The target was a DUF6941 family protein from the Burkholderia cepacia complex. Its site consisted of beta strands and adjoining loops, with both nonpolar and polar side chains.

Target sequence: MKATFSAIADTVIRDADRNSLTLFDLLDGIELSVFPVALPRLSACFVVEREEGDADIEAATMRLKSGAVNNSFPISVEFHGKRRTRVIARVEGYVVFQPGIITAELEKDGTVIGSYSFEVTASLTPQAPAIVAQ

Starting minibinder, 83 residues: MSKAERILQLLARLLEDPNDEEAQQELWRLIKPYEVLRVGGYIFVKINEPRFIIFEVTRGGKIVLLLVYSREKGRVVNAQVVN

Structure prediction before any mutation:
Amino acid sequence: MKATFSAIADTVIRDADRNSLTLFDLLDGIELSVFPVALPRLSACFVVEREEGDADIEAATMRLKSGAVNNSFPISVEFHGKRRTRVIARVEGYVVFQPGIITAELEKDGTVIGSYSFEVTASLTPQAPAIVAQ
Amino acid sequence: MSKAERILQLLARLLEDPNDEEAQQELWRLIKPYEVLRVGGYIFVKINEPRFIIFEVTRGGKIVLLLVYSREKGRVVNAQVVN
């Protein structure tokens, strides 16, 4: 199997009537002013294409990486007799320790089959001396 | 079993499987009163945020685990390991 689309957004919504996806607040880069900080939501989304030899239900792992810091999520990839399916992993309270690249990877049998990265940058803050008047 | 021994046991479980929800919640209950806690060569430091409380667990000056409690949900919602 392989991913033909990958993204990270704040929220991924599936329309039950049309079976379509809406990515709200796609993350291609973000600026944060405080570190470490826990992000309220991250949603990683992959569209996965079934290949010859793939079962209708396959086990995979979603990884969310920020430097050496990782989350791993067991994922069931279910095709329901179709050639394509979606894999969505939602994380609440993802801690960003420092500026850098955040990467989502979909992994099957030790092989990365899809990935998406975005950059976290620090806000430019003019730093006055530590004591700040009102 | 002492509180310290239980904390270390739960920490070892989480380092092997950070998605162990039972270990997450029990560890939280034991460590939540402390701003700084030193157990078995690990240092637990509480970081207060508006929506979350984060415990940063270090050994040898390096972060090994982050435990994230949601104030809204009233439970641990995430654990992150450092490799």

Every structure here was predicted, and every binding outcome was inferred from those predictions rather than measured. Each candidate carried substitutions in the parent, the best binder design so far, and replaced it only by improving on it.

## Candidate 1

Changing leucine 66 to tyrosine and asparagine 83 to valine made binding more likely, by the model. Leu66 had touched only target Val95, whereas Tyr66 also reached Pro36 and Phe97, suggesting that a broad ring suited this nonpolar patch. Val83 kept the backbone hydrogen bond to target Ala68. Both substitutions passed into the new parent, their contributions unseparated.

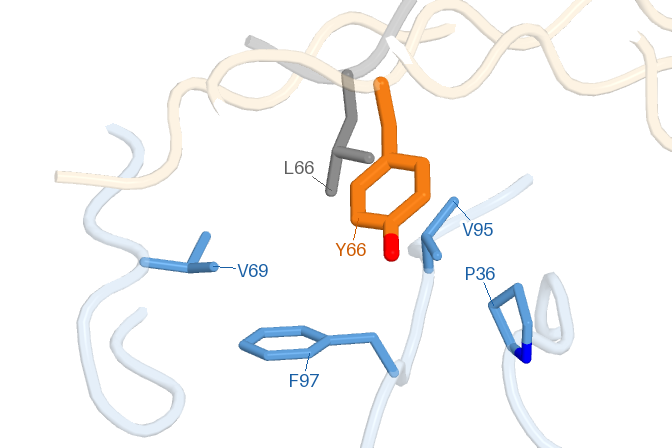
Leucine 66 (gray) to tyrosine (orange) is shown with target Pro36, Val69, Val95 and Phe97 (blue). The close-ups each come from a single predicted structure, whose polar contacts are dashed; the discussion ignores those that don't recur across predictions.

## Candidate 2

Glutamine 25 to glutamate and glutamate 49 to glutamine left the modelled likelihood of binding about the same. Helical position 25 made no lasting target contact either way. In a loop, Gln49 kept glutamate's contacts with target Val37 and Ala38 and added a hydrogen bond to the Pro36 backbone, without evident benefit. The parent stayed.

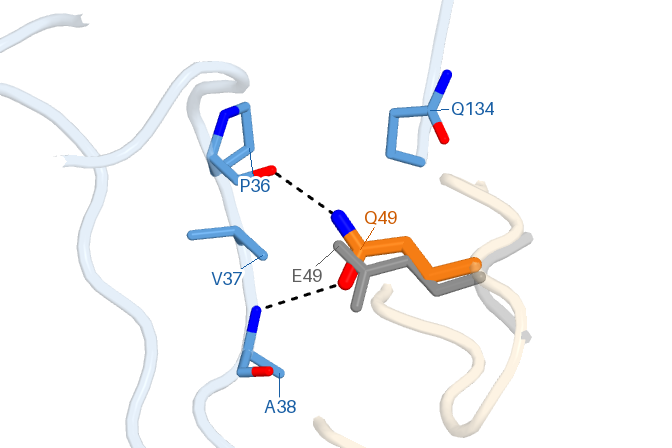
Glutamate 49 to glutamine appears with target Pro36, Val37 and Ala38.

## Candidate 3

With isoleucine 54 to leucine, valine 81 to tryptophan and valine 83 to asparagine, the model judged the design more likely to bind. Val81, on the binder's last strand, had only grazed the target. Trp81 lay against target Val69 and Asn70 and paired backbones with Asn70, so its large ring may have steadied the strand. Position 54 moved its contact from target Ala38 to Val95, and position 83 lost its bond to Ala68. All three substitutions were carried forward.

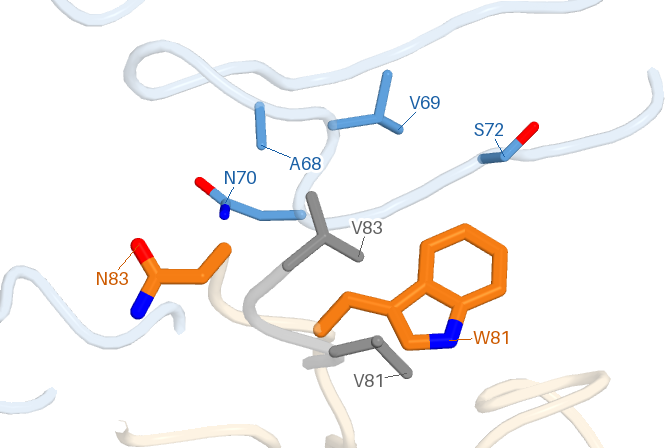
Valine 81 to tryptophan and valine 83 to asparagine appear with target Ala68, Val69 and Asn70.

## Candidate 4

Predicted binding became far less likely after isoleucine 47 to alanine and glutamate 56 to proline. Ala47 no longer reached target Pro36, and binder Glu49 and Leu54 also lost their contacts. Glu56 had hardly met the target, but proline, lacking a backbone amide hydrogen, may have disturbed its strand.

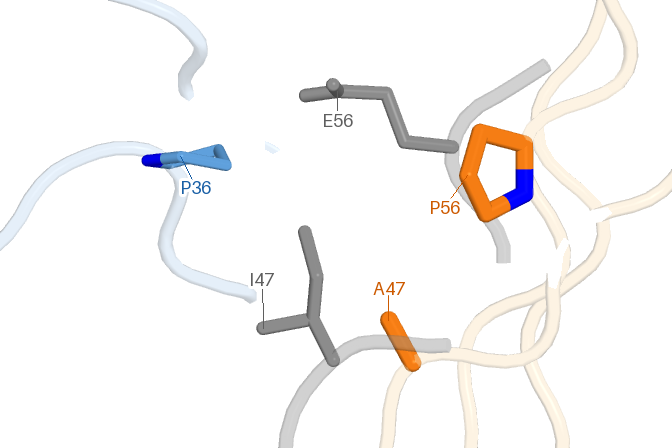
Isoleucine 47 to alanine and glutamate 56 to proline appear with target Pro36.

## Candidate 5

Arginine 51 to glutamate, phenylalanine 52 to leucine and tyrosine 66 to phenylalanine gave a design far less likely to bind, by the model. On the third strand, Leu52 retained target Ala38 and Pro40 but lost Leu39, Glu92 and Gly93. Since Phe66 kept its partners and Glu51 gained a salt bridge to target Arg41, the missing ring at 52 was a plausible, unproven cause.

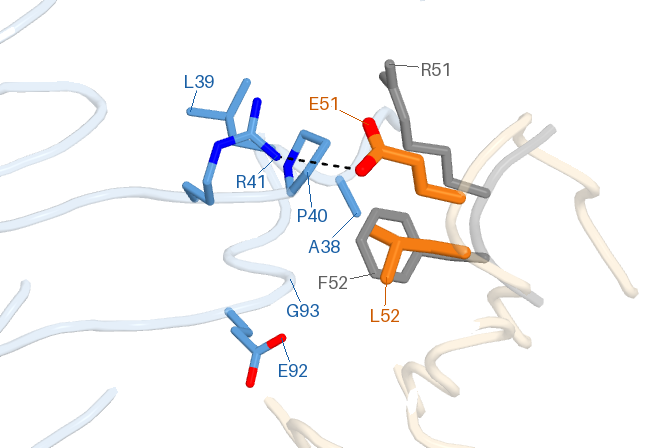
Phenylalanine 52 to leucine and arginine 51 to glutamate appear with target Ala38, Pro40, Arg41 and Glu92.

## Candidate 6

The model found binding far less likely with isoleucine 47 to threonine, valine 77 to alanine and glutamine 80 to arginine. The binder shifted, and all three strand positions disengaged. Ile47 had touched target Pro36, and Val77 target Glu92. Gln80 had nestled against target Asn70, Tyr94 and Val95 while hydrogen bonding to the Val95 backbone, a fit that the longer, charged arginine perhaps could not reproduce.

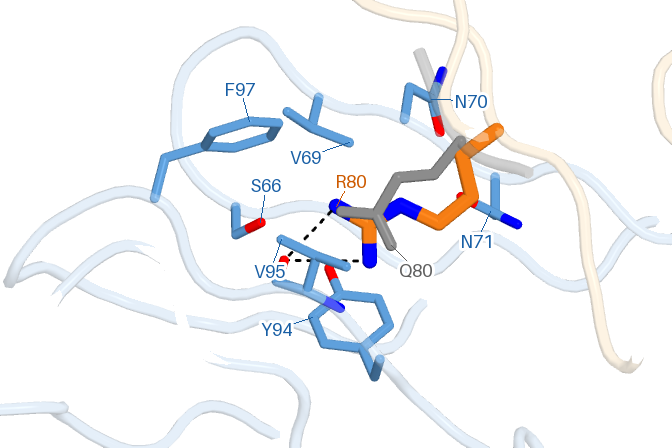
Glutamine 80 to arginine appears with target Asn70, Tyr94 and Val95.

## Candidate 7

Glutamate 49 to leucine and phenylalanine 52 to glutamate sharply lowered the predicted likelihood of binding. Leucine's side chain could not keep the hydrogen bond to target Ala38, and Glu52 retained only Ala38 among the ring's partners as the binder shifted. Repulsion from target Glu92 may have contributed.

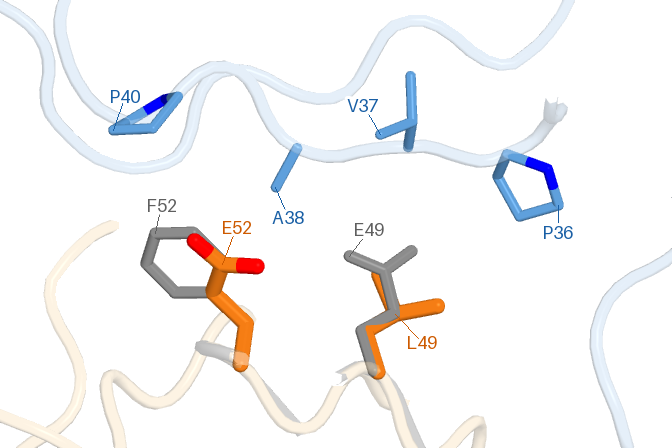
Phenylalanine 52 to glutamate and glutamate 49 to leucine appear with target Val37, Ala38 and Pro40, the parent overlaid on the new pose.

## Candidate 8

Combining glutamate 49 to glutamine with tryptophan 81 to valine made the design less likely to bind, by the model. Val81 gave up tryptophan's packing against target Val69 and Asn70 and its hydrogen bonds to Asn70. Gln49 behaved as in the neutral candidate 2, pointing to position 81 as the probable cause.

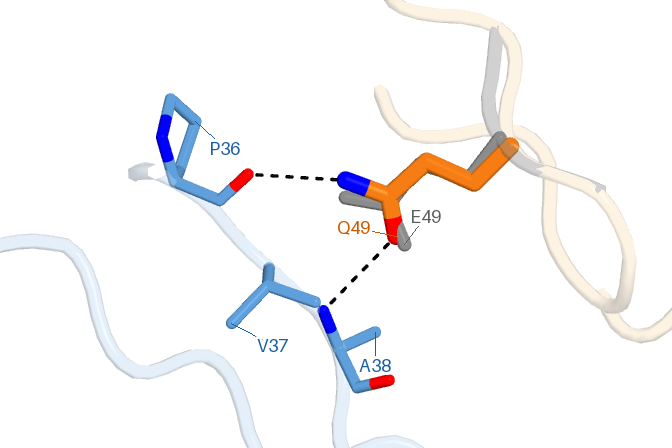
Glutamate 49 to glutamine is drawn beside target Pro36, Val37 and Ala38.

## Candidate 9

After tyrosine 66 to valine and valine 68 to tyrosine, modelled binding was far less likely. The binder shifted, with position 66 leaving target Pro36, Val95 and Phe97, and position 68 leaving Gly93. Moving the ring along the fourth strand may have uncovered one patch while crowding another.

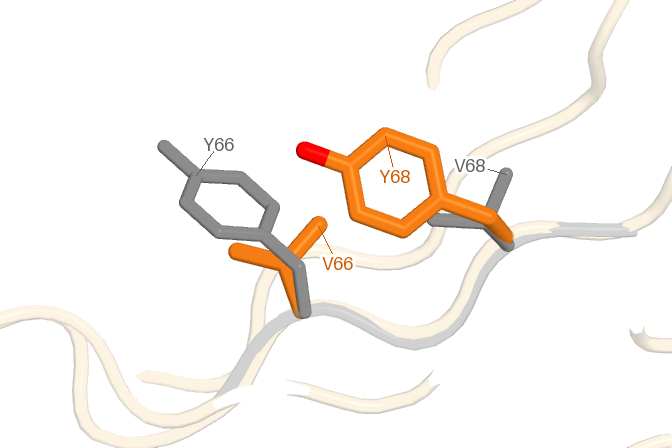
Tyrosine 66 to valine and valine 68 to tyrosine appear with the parent overlaid on the new pose and no target residue nearby.

## Candidate 10

Glutamine 80 to alanine, tryptophan 81 to methionine and asparagine 83 to aspartate made binding far less likely in the prediction. Ala80 lost target Tyr94 and Val95, while Met81 kept backbone pairing with target Asn70 without the ring's packing. Asp83 gained a backbone bond to target Ala68, apparently too little compensation.

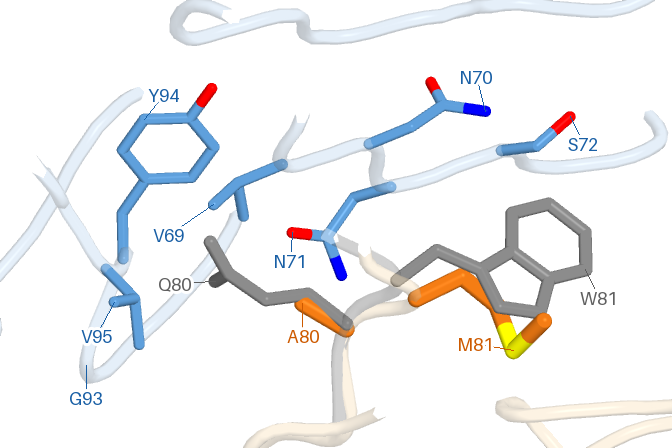
Glutamine 80 to alanine and tryptophan 81 to methionine appear with target Val69, Asn70, Tyr94 and Val95.

## Candidate 11

A design carrying glutamate 56 to alanine and glutamine 80 to leucine was far less likely to bind, by the model. Leu80 still touched target Tyr94 and Val95 but had no amide to bond with the Val95 backbone, and binder Ile47 and Tyr66 lost target Pro36. Position 56 had scarcely touched the target, so the missing bond was the more visible explanation.

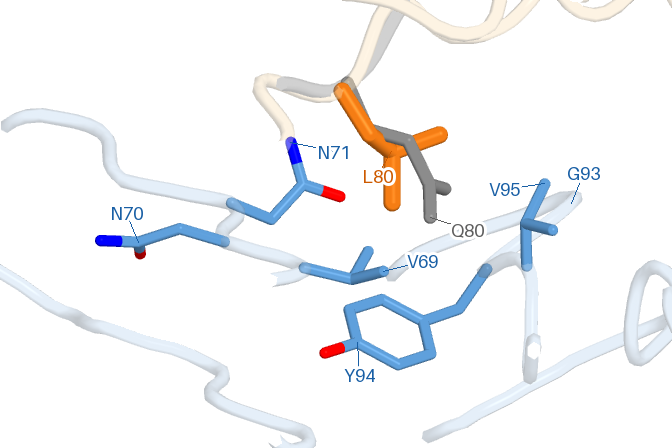
Glutamine 80 to leucine appears with target Val69, Asn71, Tyr94 and Val95.

## Candidate 12

The computed likelihood of binding fell steeply with lysine 73 to asparagine, valine 77 to histidine and asparagine 78 to phenylalanine. At target Glu92, the salt bridge from loop residue Lys73 became a hydrogen bond, and Val77's packing dwindled. Phe78 forfeited asparagine's hydrogen bonds to target Asn71 and the Gly93 backbone. Together, these losses suggested a region needing well-placed polar partners.

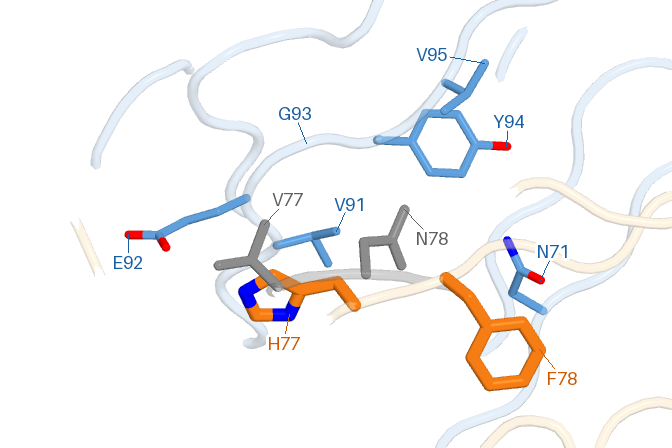
Asparagine 78 to phenylalanine and valine 77 to histidine appear with target Asn71, Glu92 and Gly93.

## Candidate 13

Arginine 29 to asparagine, glutamate 49 to glutamine and isoleucine 63 to proline left the design less likely to bind, by the model. The contacts did not explain this: positions 29 and 63 had no lasting ones, and Gln49 again added its bond to target Pro36. Proline may have strained the fourth strand.

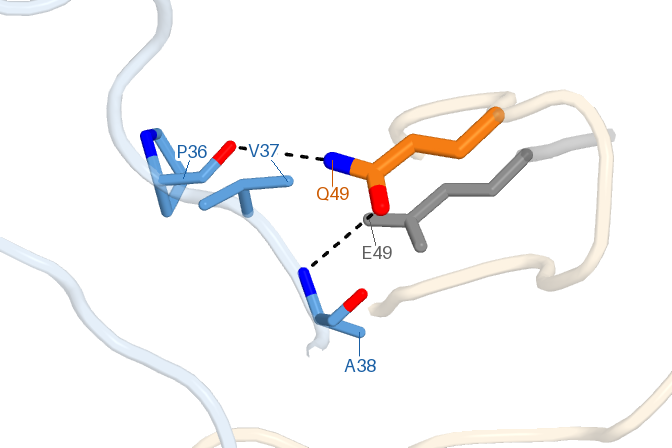
Glutamate 49 to glutamine is shown near target Pro36, Val37 and Ala38.

## Candidate 14

With tryptophan 28 to tyrosine and tryptophan 81 to valine, the model rated binding less likely. Helical position 28 stayed off the interface, while Val81 merely brushed target Val69 and Asn70. As in candidate 8, this implicated the loss of Trp81 without isolating it.

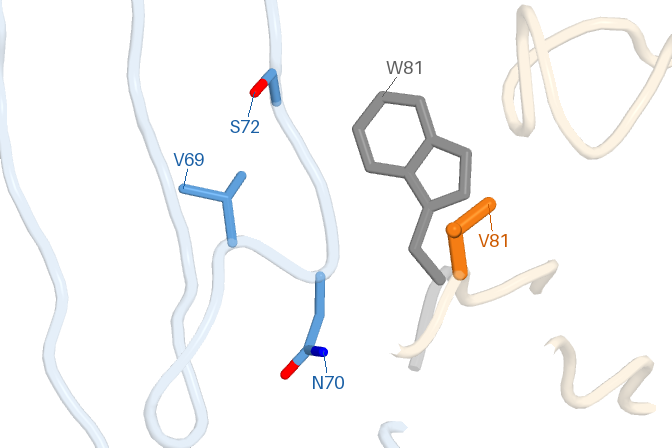
Tryptophan 81 to valine appears with target Val69, Asn70 and Ser72.

## Candidate 15

Phenylalanine 52 to tyrosine, leucine 54 to aspartate and valine 77 to glutamate made predicted binding far less likely. The binder adopted a different pose, with none of the three engaged. The old pose would probably have put one new negative charge against nonpolar target Val95 and another beside target Glu92.

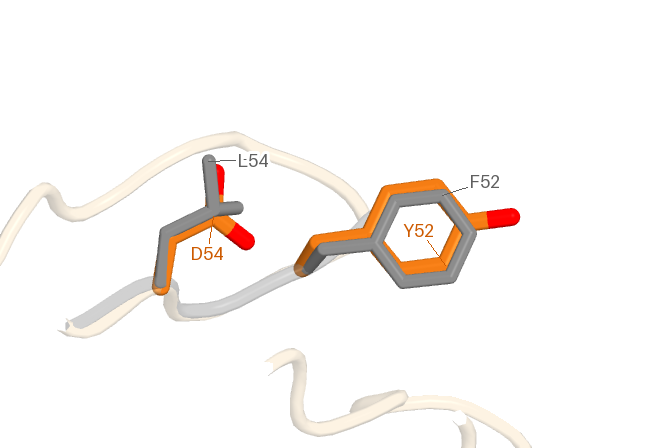
Phenylalanine 52 to tyrosine and leucine 54 to aspartate appear with the parent overlaid on the new pose and no target residue nearby.

## Candidate 16

Following asparagine 19 to arginine and leucine 54 to glutamate, the design was far less likely to bind, by the model. The binder sat differently, losing the bond from loop residue Asn19 to the target Ser72 backbone and Leu54's contact with target Val95. Burying a charge at 54 may again have been costly, though Arg19 could also have been responsible.

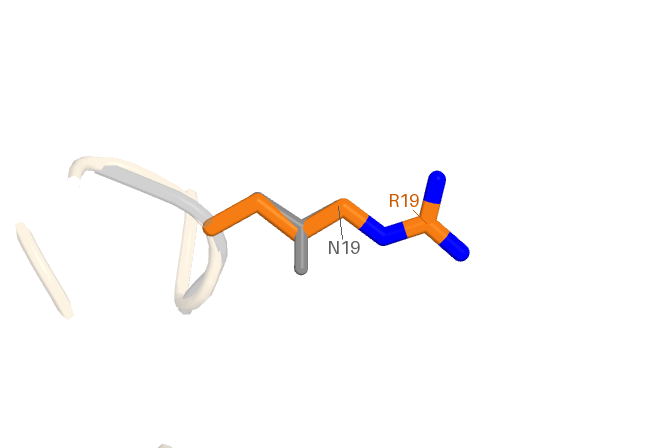
Asparagine 19 to arginine appears with the parent overlaid on the new pose and no target residue nearby.

## What the predictions favored

Candidate 3 was the best design, far more likely to bind than the start, by the model. It differed from the start at Leu54, Tyr66 and Trp81.

Final sequence: MSKAERILQLLARLLEDPNDEEAQQELWRLIKPYEVLRVGGYIFVKINEPRFILFEVTRGGKIVLYLVYSREKGRVVNAQWVN

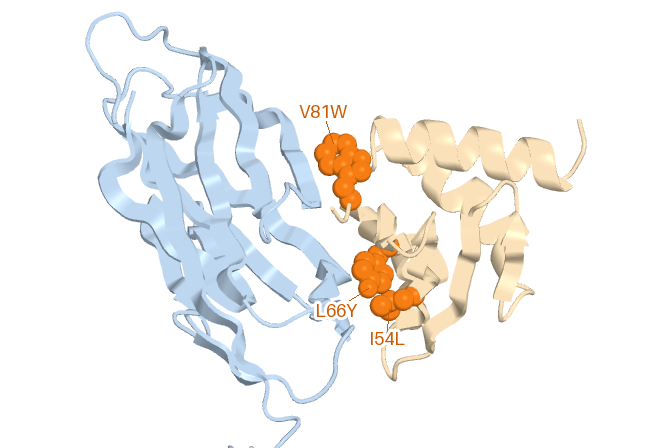
The final complex shows the target in pale blue, the binder in pale orange and the changed side chains as orange spheres.

The predictions favored three aromatic binder residues: Phe52 spanning the target segments around Pro40 and Gly93, Tyr66 covering target Pro36, Val95 and Phe97, and Trp81 against target Val69 and Asn70. Aliphatic side chains at binder positions 47, 54, 68 and 77 completed the packing. Polar groups were favored where they had specific partners, with the amides of Asn78 and Gln80 bonding to target backbone and Lys73 pairing with target Glu92.

Because substitutions came in groups, these preferences remained inferences. The model disfavored designs that shrank the aromatics, replaced those amides, added bulk at 68, placed acids at 52 or 54, or put proline in a strand.